# Shaping a minibinder against a bacterial acylphosphatase

The target, acylphosphatase from a Gemmatimonadota bacterium: MSQGASAPETRRAFRVVGRVQGVGFRWWAFRHARELGLHGTVRNARDGSVELQVAGPPEAVERFRALMAAGPPGANVRGVEDLGAPDRPLPPTFEIVG

The starting design, an 81-residue minibinder: DPYLTIADMRAALREQVEKIGDPALLEQFKKTRFEDADDVYELYVYLRRFEGVNDPALIRLVRRFLRQNDEELFAEFEALQ

The site centres on a target helix carrying aromatic Trp27, Trp28 and Phe30 among positively charged Arg26, Arg31 and Arg34. Around it lie the target's Gln21–Gly24 loop, its Pro72–Gly74 loop and a strand bearing Glu95 and Ile96. The starting binder meets this surface mainly with its second and third helices.

The structures and the effect of every substitution come from computation, not measurement.

## Trial 1

A colleague thinks that F29W with E42T weakens binding relative to the starting design. Does the prediction agree? Yes, predicted binding is far weaker.

Binder Glu42, on helix 3, forms a salt bridge with target Arg26 and a hydrogen bond to the backbone of target Gly22. Binder Phe29, on helix 2, only grazes target Trp27. The variant cannot be placed reliably on the target. Losing the negative charge is a plausible cause, though the bulkier tryptophan may contribute. The starting design stays.

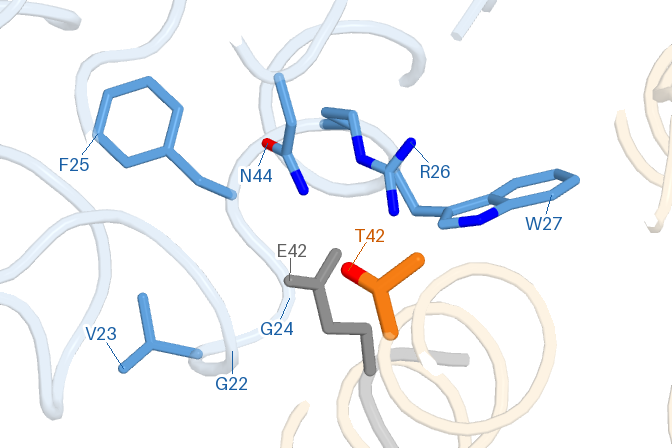
E42T, with the old side chain in gray, the new one in orange and target residues, including Gly22, Gly24 and Arg26, in blue. Dashes in these pictures mark polar contacts in a single prediction; a bond that most other predictions lack is treated as absent in the text.

## Trial 2

Are Q28L and E42R predicted to gain affinity? No, they reduce it sharply.

Binder Gln28, on helix 2, lies against target Trp27, Phe30, Glu95 and Ile96 and hydrogen-bonds to the Ile96 backbone. Leucine's side chain cannot make that bond, while arginine at binder position 42 would bring a positive charge toward target Arg26. Either could explain why no dependable binding arrangement emerges. Neither is kept.

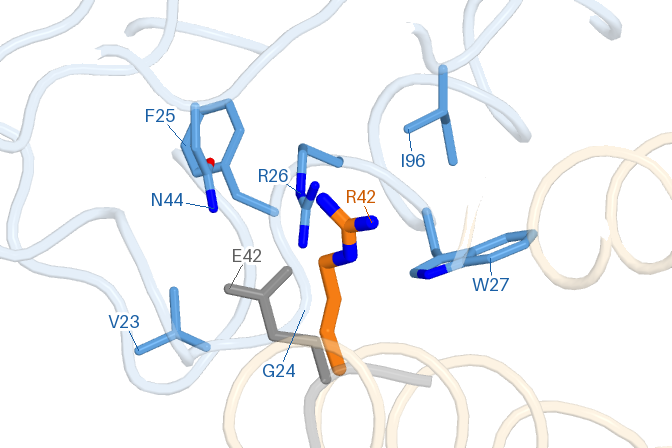
E42R near target Gly24, Phe25 and Arg26, with the variant laid onto the earlier design's pose.

## Trial 3

Is the binder expected to bind better with Y46F and F50V? Yes, predicted binding improves.

Both positions lie on helix 3. Binder Tyr46 touches target Trp27, Trp28 and Arg31, and phenylalanine, lacking only the hydroxyl, keeps both tryptophans. Binder Val50 retains target Trp28 but gives up Phe50's contacts with target Pro72 and Pro73 and its backbone hydrogen bond to target Arg31.

Elsewhere, binder Leu25 gains target Phe30, binder Val45 gains target Val23, and binder Glu51 forms a salt bridge with target Arg31. The smaller side chains may let the helices settle more snugly, though their separate shares are unknown. This becomes the best design so far.

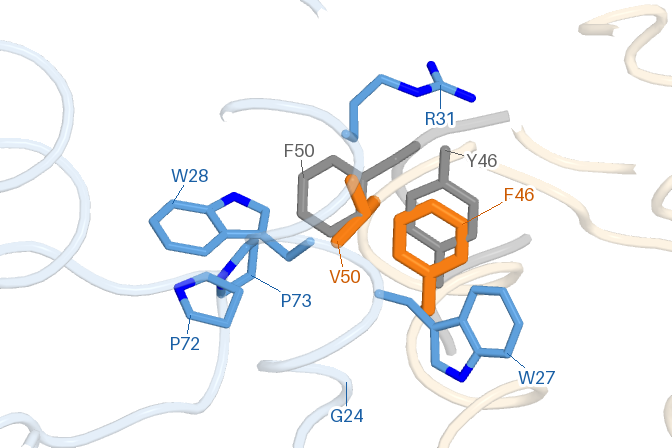
Y46F and F50V beside target Trp27, Trp28, Arg31, Pro72 and Pro73.

## Trial 4

Is it true, as a colleague suspects, that F29W with E42S binds more poorly than the best design so far? Yes, predicted binding is weaker.

Binder Glu42 now hydrogen-bonds to target Asn44 and the backbone of target Phe25 and Arg26, while keeping its salt bridge. Serine, short and neutral, merely brushes target residues 24 to 27. Binder Trp29 has as little contact with target Trp27 as phenylalanine does, so the loss probably arises at position 42. Both substitutions are dropped.

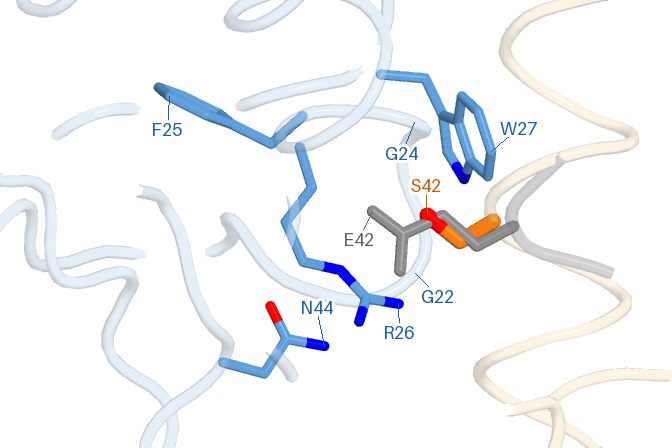
E42S with target Gly24, Phe25, Arg26 and Asn44.

## Trial 5

Do I20Y and D39K bring a gain in affinity? No, computed affinity falls steeply.

Binder position 20, on helix 1, has no lasting target contact with either side chain. Binder Asp39, on helix 3, sits just within reach of target Arg26, and lysine puts a like charge beside that arginine. Binder Glu42 gains target Trp27 while binder Leu25 loses target Phe30. Repulsion is the likeliest explanation, although Tyr20 could disturb the binder's own fold. The pair is discarded.

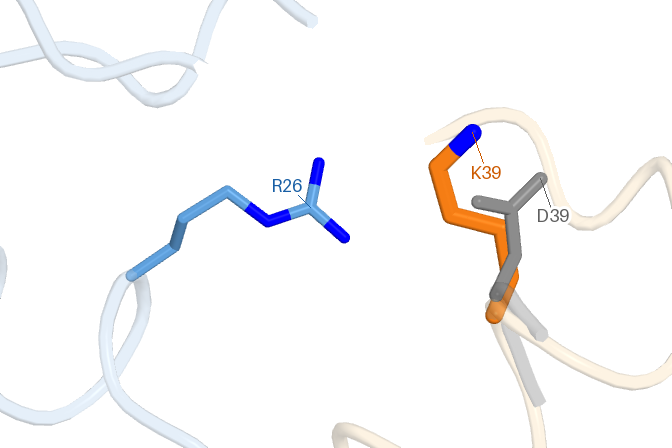
D39K and target Arg26.

## Trial 6

Does the binder hold the target better with E42M and E51D? No, it is predicted to bind far worse.

Methionine has neither the charge nor the hydrogen-bonding oxygens of binder Glu42. Aspartate keeps the charge of binder Glu51, further along helix 3, but has less reach toward target Arg31. The variant's placement is too uncertain to show which matters more, and neither is carried forward.

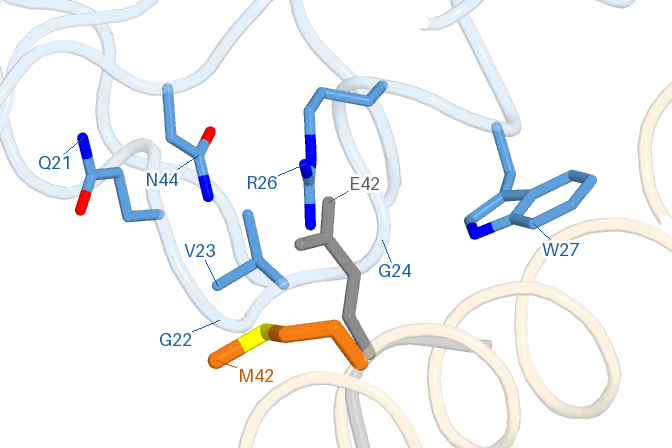
E42M overlaid on the earlier design's pose, near target Gly22, Gly24, Arg26 and Asn44.

## Trial 7

A colleague expects Q28N with F34W to weaken binding. Is that what is predicted? Yes, and by a large margin.

Binder Asn28 still touches target Trp27, Phe30 and Ile96, but it loses target Glu95, and its hydrogen bond moves from the target backbone at Ile96 to Phe94. In a binder loop, Phe34 skims target Trp27, whereas Trp34 makes no consistent contact. Glutamine's extra length may suit the strand better, but these modest changes do not clearly account for so large a loss. The best design so far stands.

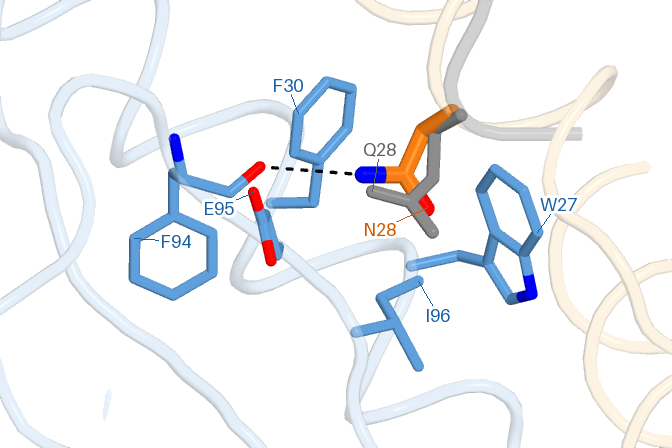
Q28N among target Trp27, Phe30, Phe94, Glu95 and Ile96.

## Trial 8

Are E42G and V45A a gain-of-affinity pair? No, predicted affinity is much lower.

Glycine removes the whole side chain of binder Glu42, and with it the bonds to target Phe25, Arg26 and Asn44. Alanine trims binder Val45, which rests on target Val23 one helical turn away. No trustworthy complex results, plausibly because neighbouring polar and hydrophobic contacts go together. Both are set aside.

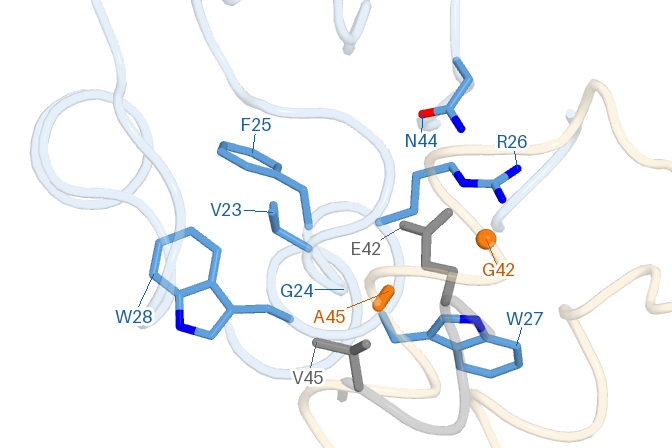
E42G and V45A laid onto the earlier design's pose, beside target Val23, Phe25, Arg26 and Asn44.

## Trial 9

Is binding better with R49T and E51W? No, modelled binding is far worse.

Binder Arg49, on helix 3, lies against target Pro73, which the shorter threonine scarcely reaches. Binder Trp51 replaces the salt bridge to target Arg31 with a glancing contact. Binder Val50 shifts from target Trp28 to Arg31, binder Leu25 loses target Phe30, and binder Glu42 gains target Gly22 but loses its bond to the target Arg26 backbone. This suggests a disturbance spreading across the interface. Neither substitution is kept.

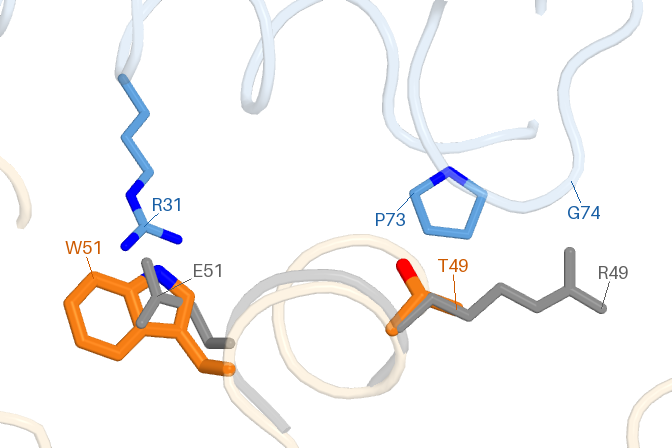
R49T and E51W with target Arg31, Pro73 and Gly74.

## Trial 10

Does the variant with Q28I and E51Y bind more poorly, as a colleague believes? Yes, far more poorly in the prediction.

Binder Ile28 keeps target Phe30 and Ile96 but loses target Trp27, Glu95 and the backbone hydrogen bond. Binder Tyr51 offers target Arg31 a hydrogen bond in place of a salt bridge. Binder Thr32 gains target Ile96, while binder Leu25 loses target Phe30. Isoleucine probably cannot match glutamine's mix of packing and polar bonding, though its effect is not isolated. The pair is rejected.

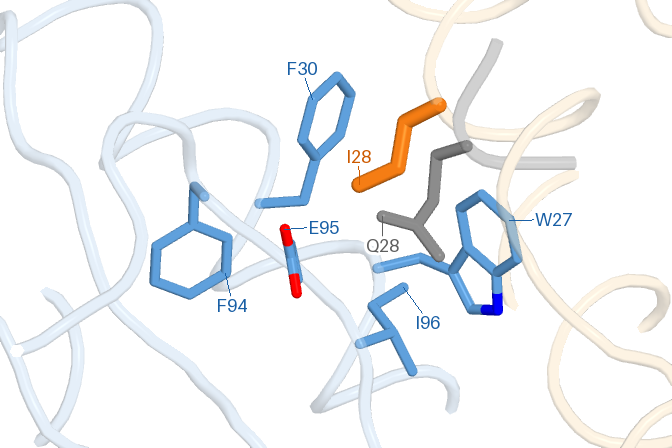
Q28I beside target Trp27, Phe30, Glu95 and Ile96.

## Trial 11

Do Q28L and E42Q raise affinity? No, they are expected to lower it greatly.

Glutamine nearly matches the shape of binder Glu42 but cannot form its salt bridge with target Arg26. Leucine again removes the amide with which binder Gln28 bonds to target Ile96. The variant finds no convincing position on the target, and since Q28L also appears in trial 2, the lost charge cannot be singled out. Neither is retained.

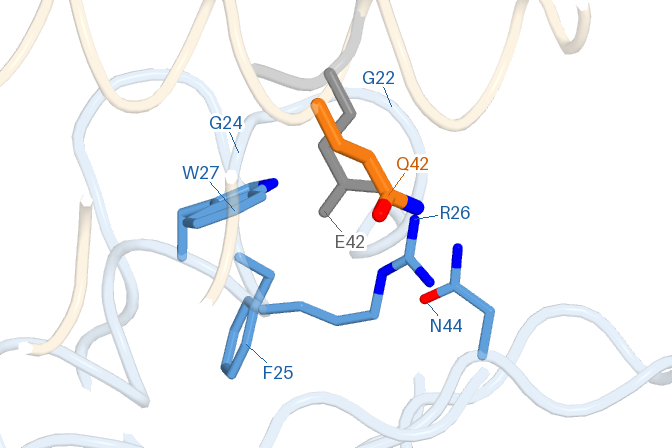
E42Q superimposed on the earlier design's pose, with target Phe25, Arg26 and Asn44.

## Trial 12

Does the binder bind better with D22I and E51D? No, predicted binding is much worse.

Binder Asp22, in the loop before helix 2, pairs with target Arg34, and binder Glu51 pairs with target Arg31. Isoleucine removes one acid and aspartate shortens the other. Poorer pairing with these arginines is a reasonable inference, but there is no reliable structure to check it against. The best design so far is unchanged.

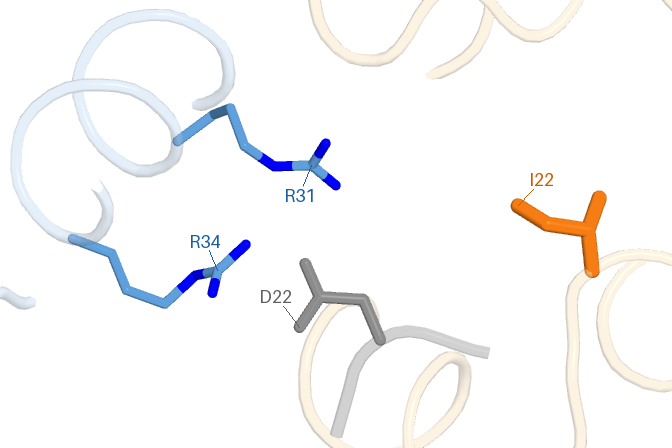
D22I laid onto the earlier design's pose, near target Arg31 and Arg34.

## Trial 13

A colleague suggests that E42I with V45L weakens binding. Does the computation support that? Yes, predicted binding drops greatly.

Binder Ile42 touches target Gly22 but makes none of glutamate's polar bonds. Binder Leu45 keeps the contact with target Val23, while binder Gln28 loses target Glu95. The likelier cause is position 42, where a hydrocarbon cannot satisfy the target's backbone groups or Arg26. Both substitutions are dropped.

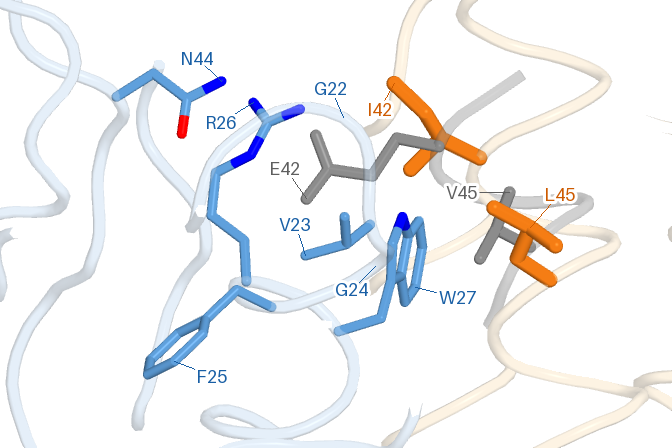
E42I and V45L with target Gly22, Val23, Gly24 and Arg26.

## Trial 14

Is A24L with L43Y a gain in affinity? No, it is a large predicted loss.

Binder Leu24, on helix 2, touches target Arg34 as alanine does, and binder Tyr43, on helix 3, touches target Trp27 as leucine does. Their neighbours change, however. Binder Leu25 and Gln28 both lose target Trp27, and Gln28 also loses target Glu95, while binder Glu42 gains contacts with target Gly22, Gly24 and Trp27. The added bulk may push helix 2 away from the tryptophan. The pair is not kept.

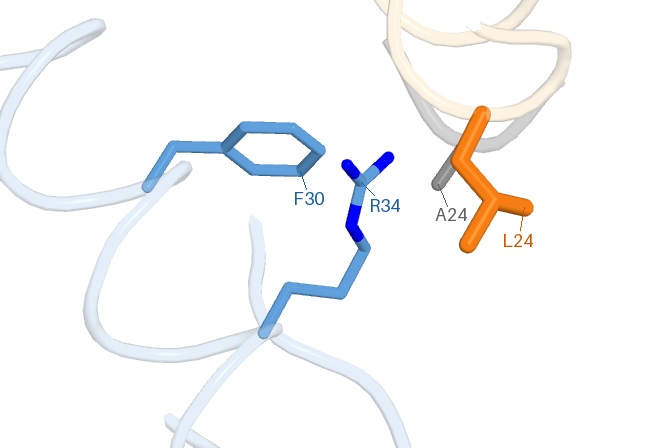
A24L beside target Phe30 and Arg34.

## Trial 15

Is the target bound better with K31N and L43V? No, computed binding is far worse.

Binder Lys31, on helix 2, forms a salt bridge with target Glu95 that neutral asparagine cannot make. Valine is shorter than binder Leu43 and less suited to a helix, so it may cover target Trp27 poorly. With no well-defined complex, both explanations remain open, and neither substitution goes forward.

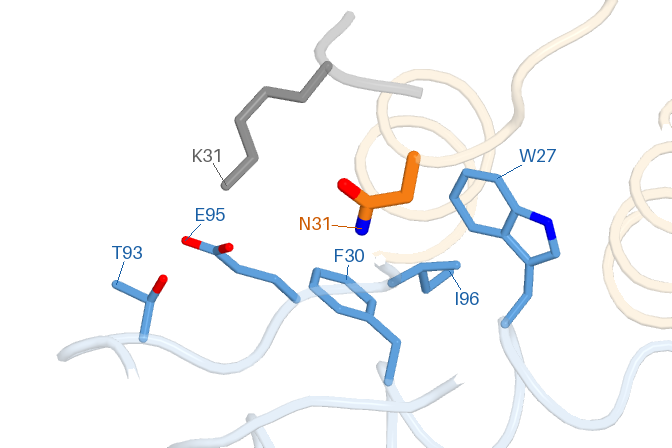
K31N overlaid on the earlier design's pose, with target Trp27, Glu95 and Ile96.

## Trial 16

A colleague thinks that E42D with E76R weakens binding. Does the prediction agree? No, predicted binding is stronger.

Binder Asp42 keeps the salt bridge with target Arg26, but its hydrogen bonds move from target Phe25, Arg26 and Asn44 to the backbone of target Gly22, Val23 and Gly24. Backbone NH groups in a glycine-rich loop often cradle a carboxylate, and the shorter acid may fit this one well.

On helix 5, binder Glu76 has no stable target contact, whereas Arg76 hydrogen-bonds to the backbone of target Gln21 and Gly22. Binder Tyr41 also gains target Gly22. Either substitution could supply the improvement, and both enter the best design so far.

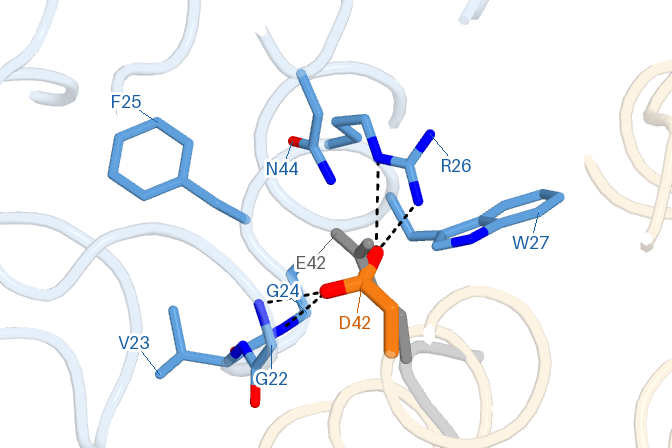
E42D with target Gly22, Val23, Gly24 and Arg26.

## Trial 17

Do D38Q and E51L increase affinity? No, predicted affinity is about the same.

On helix 3, binder Asp38 makes no persistent target contact, while Gln38 touches target Gly22. Binder Asp42 adds packing against target Gly22 and Gly24. Binder Leu51 rests against target Arg31 in place of the salt bridge. That bridge therefore seems replaceable, unless the new loop contacts offset its loss. The pair is not adopted.

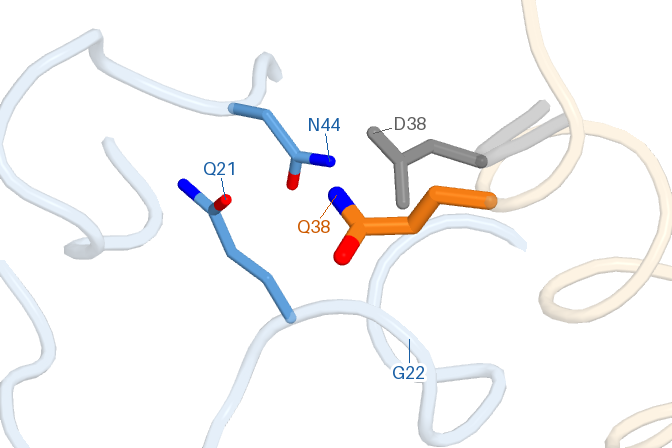
D38Q near target Gln21, Gly22 and Asn44.

## What this target wants

The best design overall comes from trial 16. It carries E42D, Y46F, F50V and E76R and is predicted to bind far better than the start, with a confidently modelled interface.

Its sequence: DPYLTIADMRAALREQVEKIGDPALLEQFKKTRFEDADDVYDLYVFLRRVEGVNDPALIRLVRRFLRQNDEELFARFEALQ

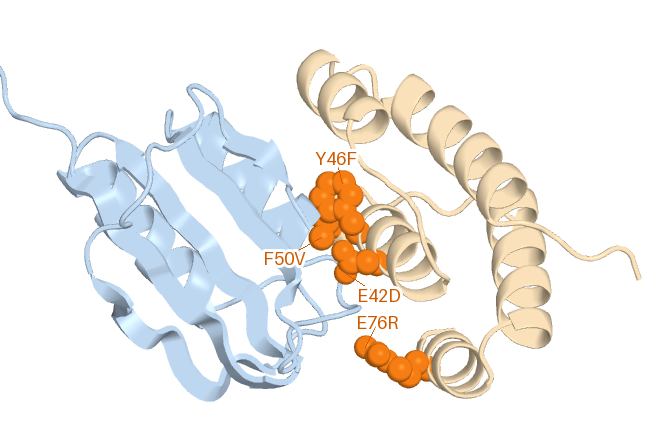
The whole final complex, with the target in pale blue, the binder in pale orange and side chains that differ from the start as orange spheres.

The predictions favor an acid at binder position 42, facing target Arg26 and the glycine-rich loop, and do best with aspartate there alongside binder Arg76. Every variant without that acid fares worse, though each also carries a second substitution. With the same caveat, they favor glutamine at binder position 28, which both packs against the target helix and bonds to the backbone of target Ile96.

Over the target's Val23, Trp27, Trp28 and Phe30, they favor a hydrophobic patch of binder Leu25, Leu43, Val45, Phe46 and Val50. Complementary charges surround it. Binder Lys31 pairs with target Glu95, binder Asp39 with target Arg26, and binder Asp22 and Glu51 with target Arg31 in the final complex. Position 51 also tolerates leucine, at least together with D38Q.

The predictions argue against a neutral or positive side chain at binder position 42, lysine at 39, and leucine, isoleucine or asparagine at 28. They also disfavor enlarging binder positions 24 and 43 together, which costs neighbouring residues their contact with target Trp27.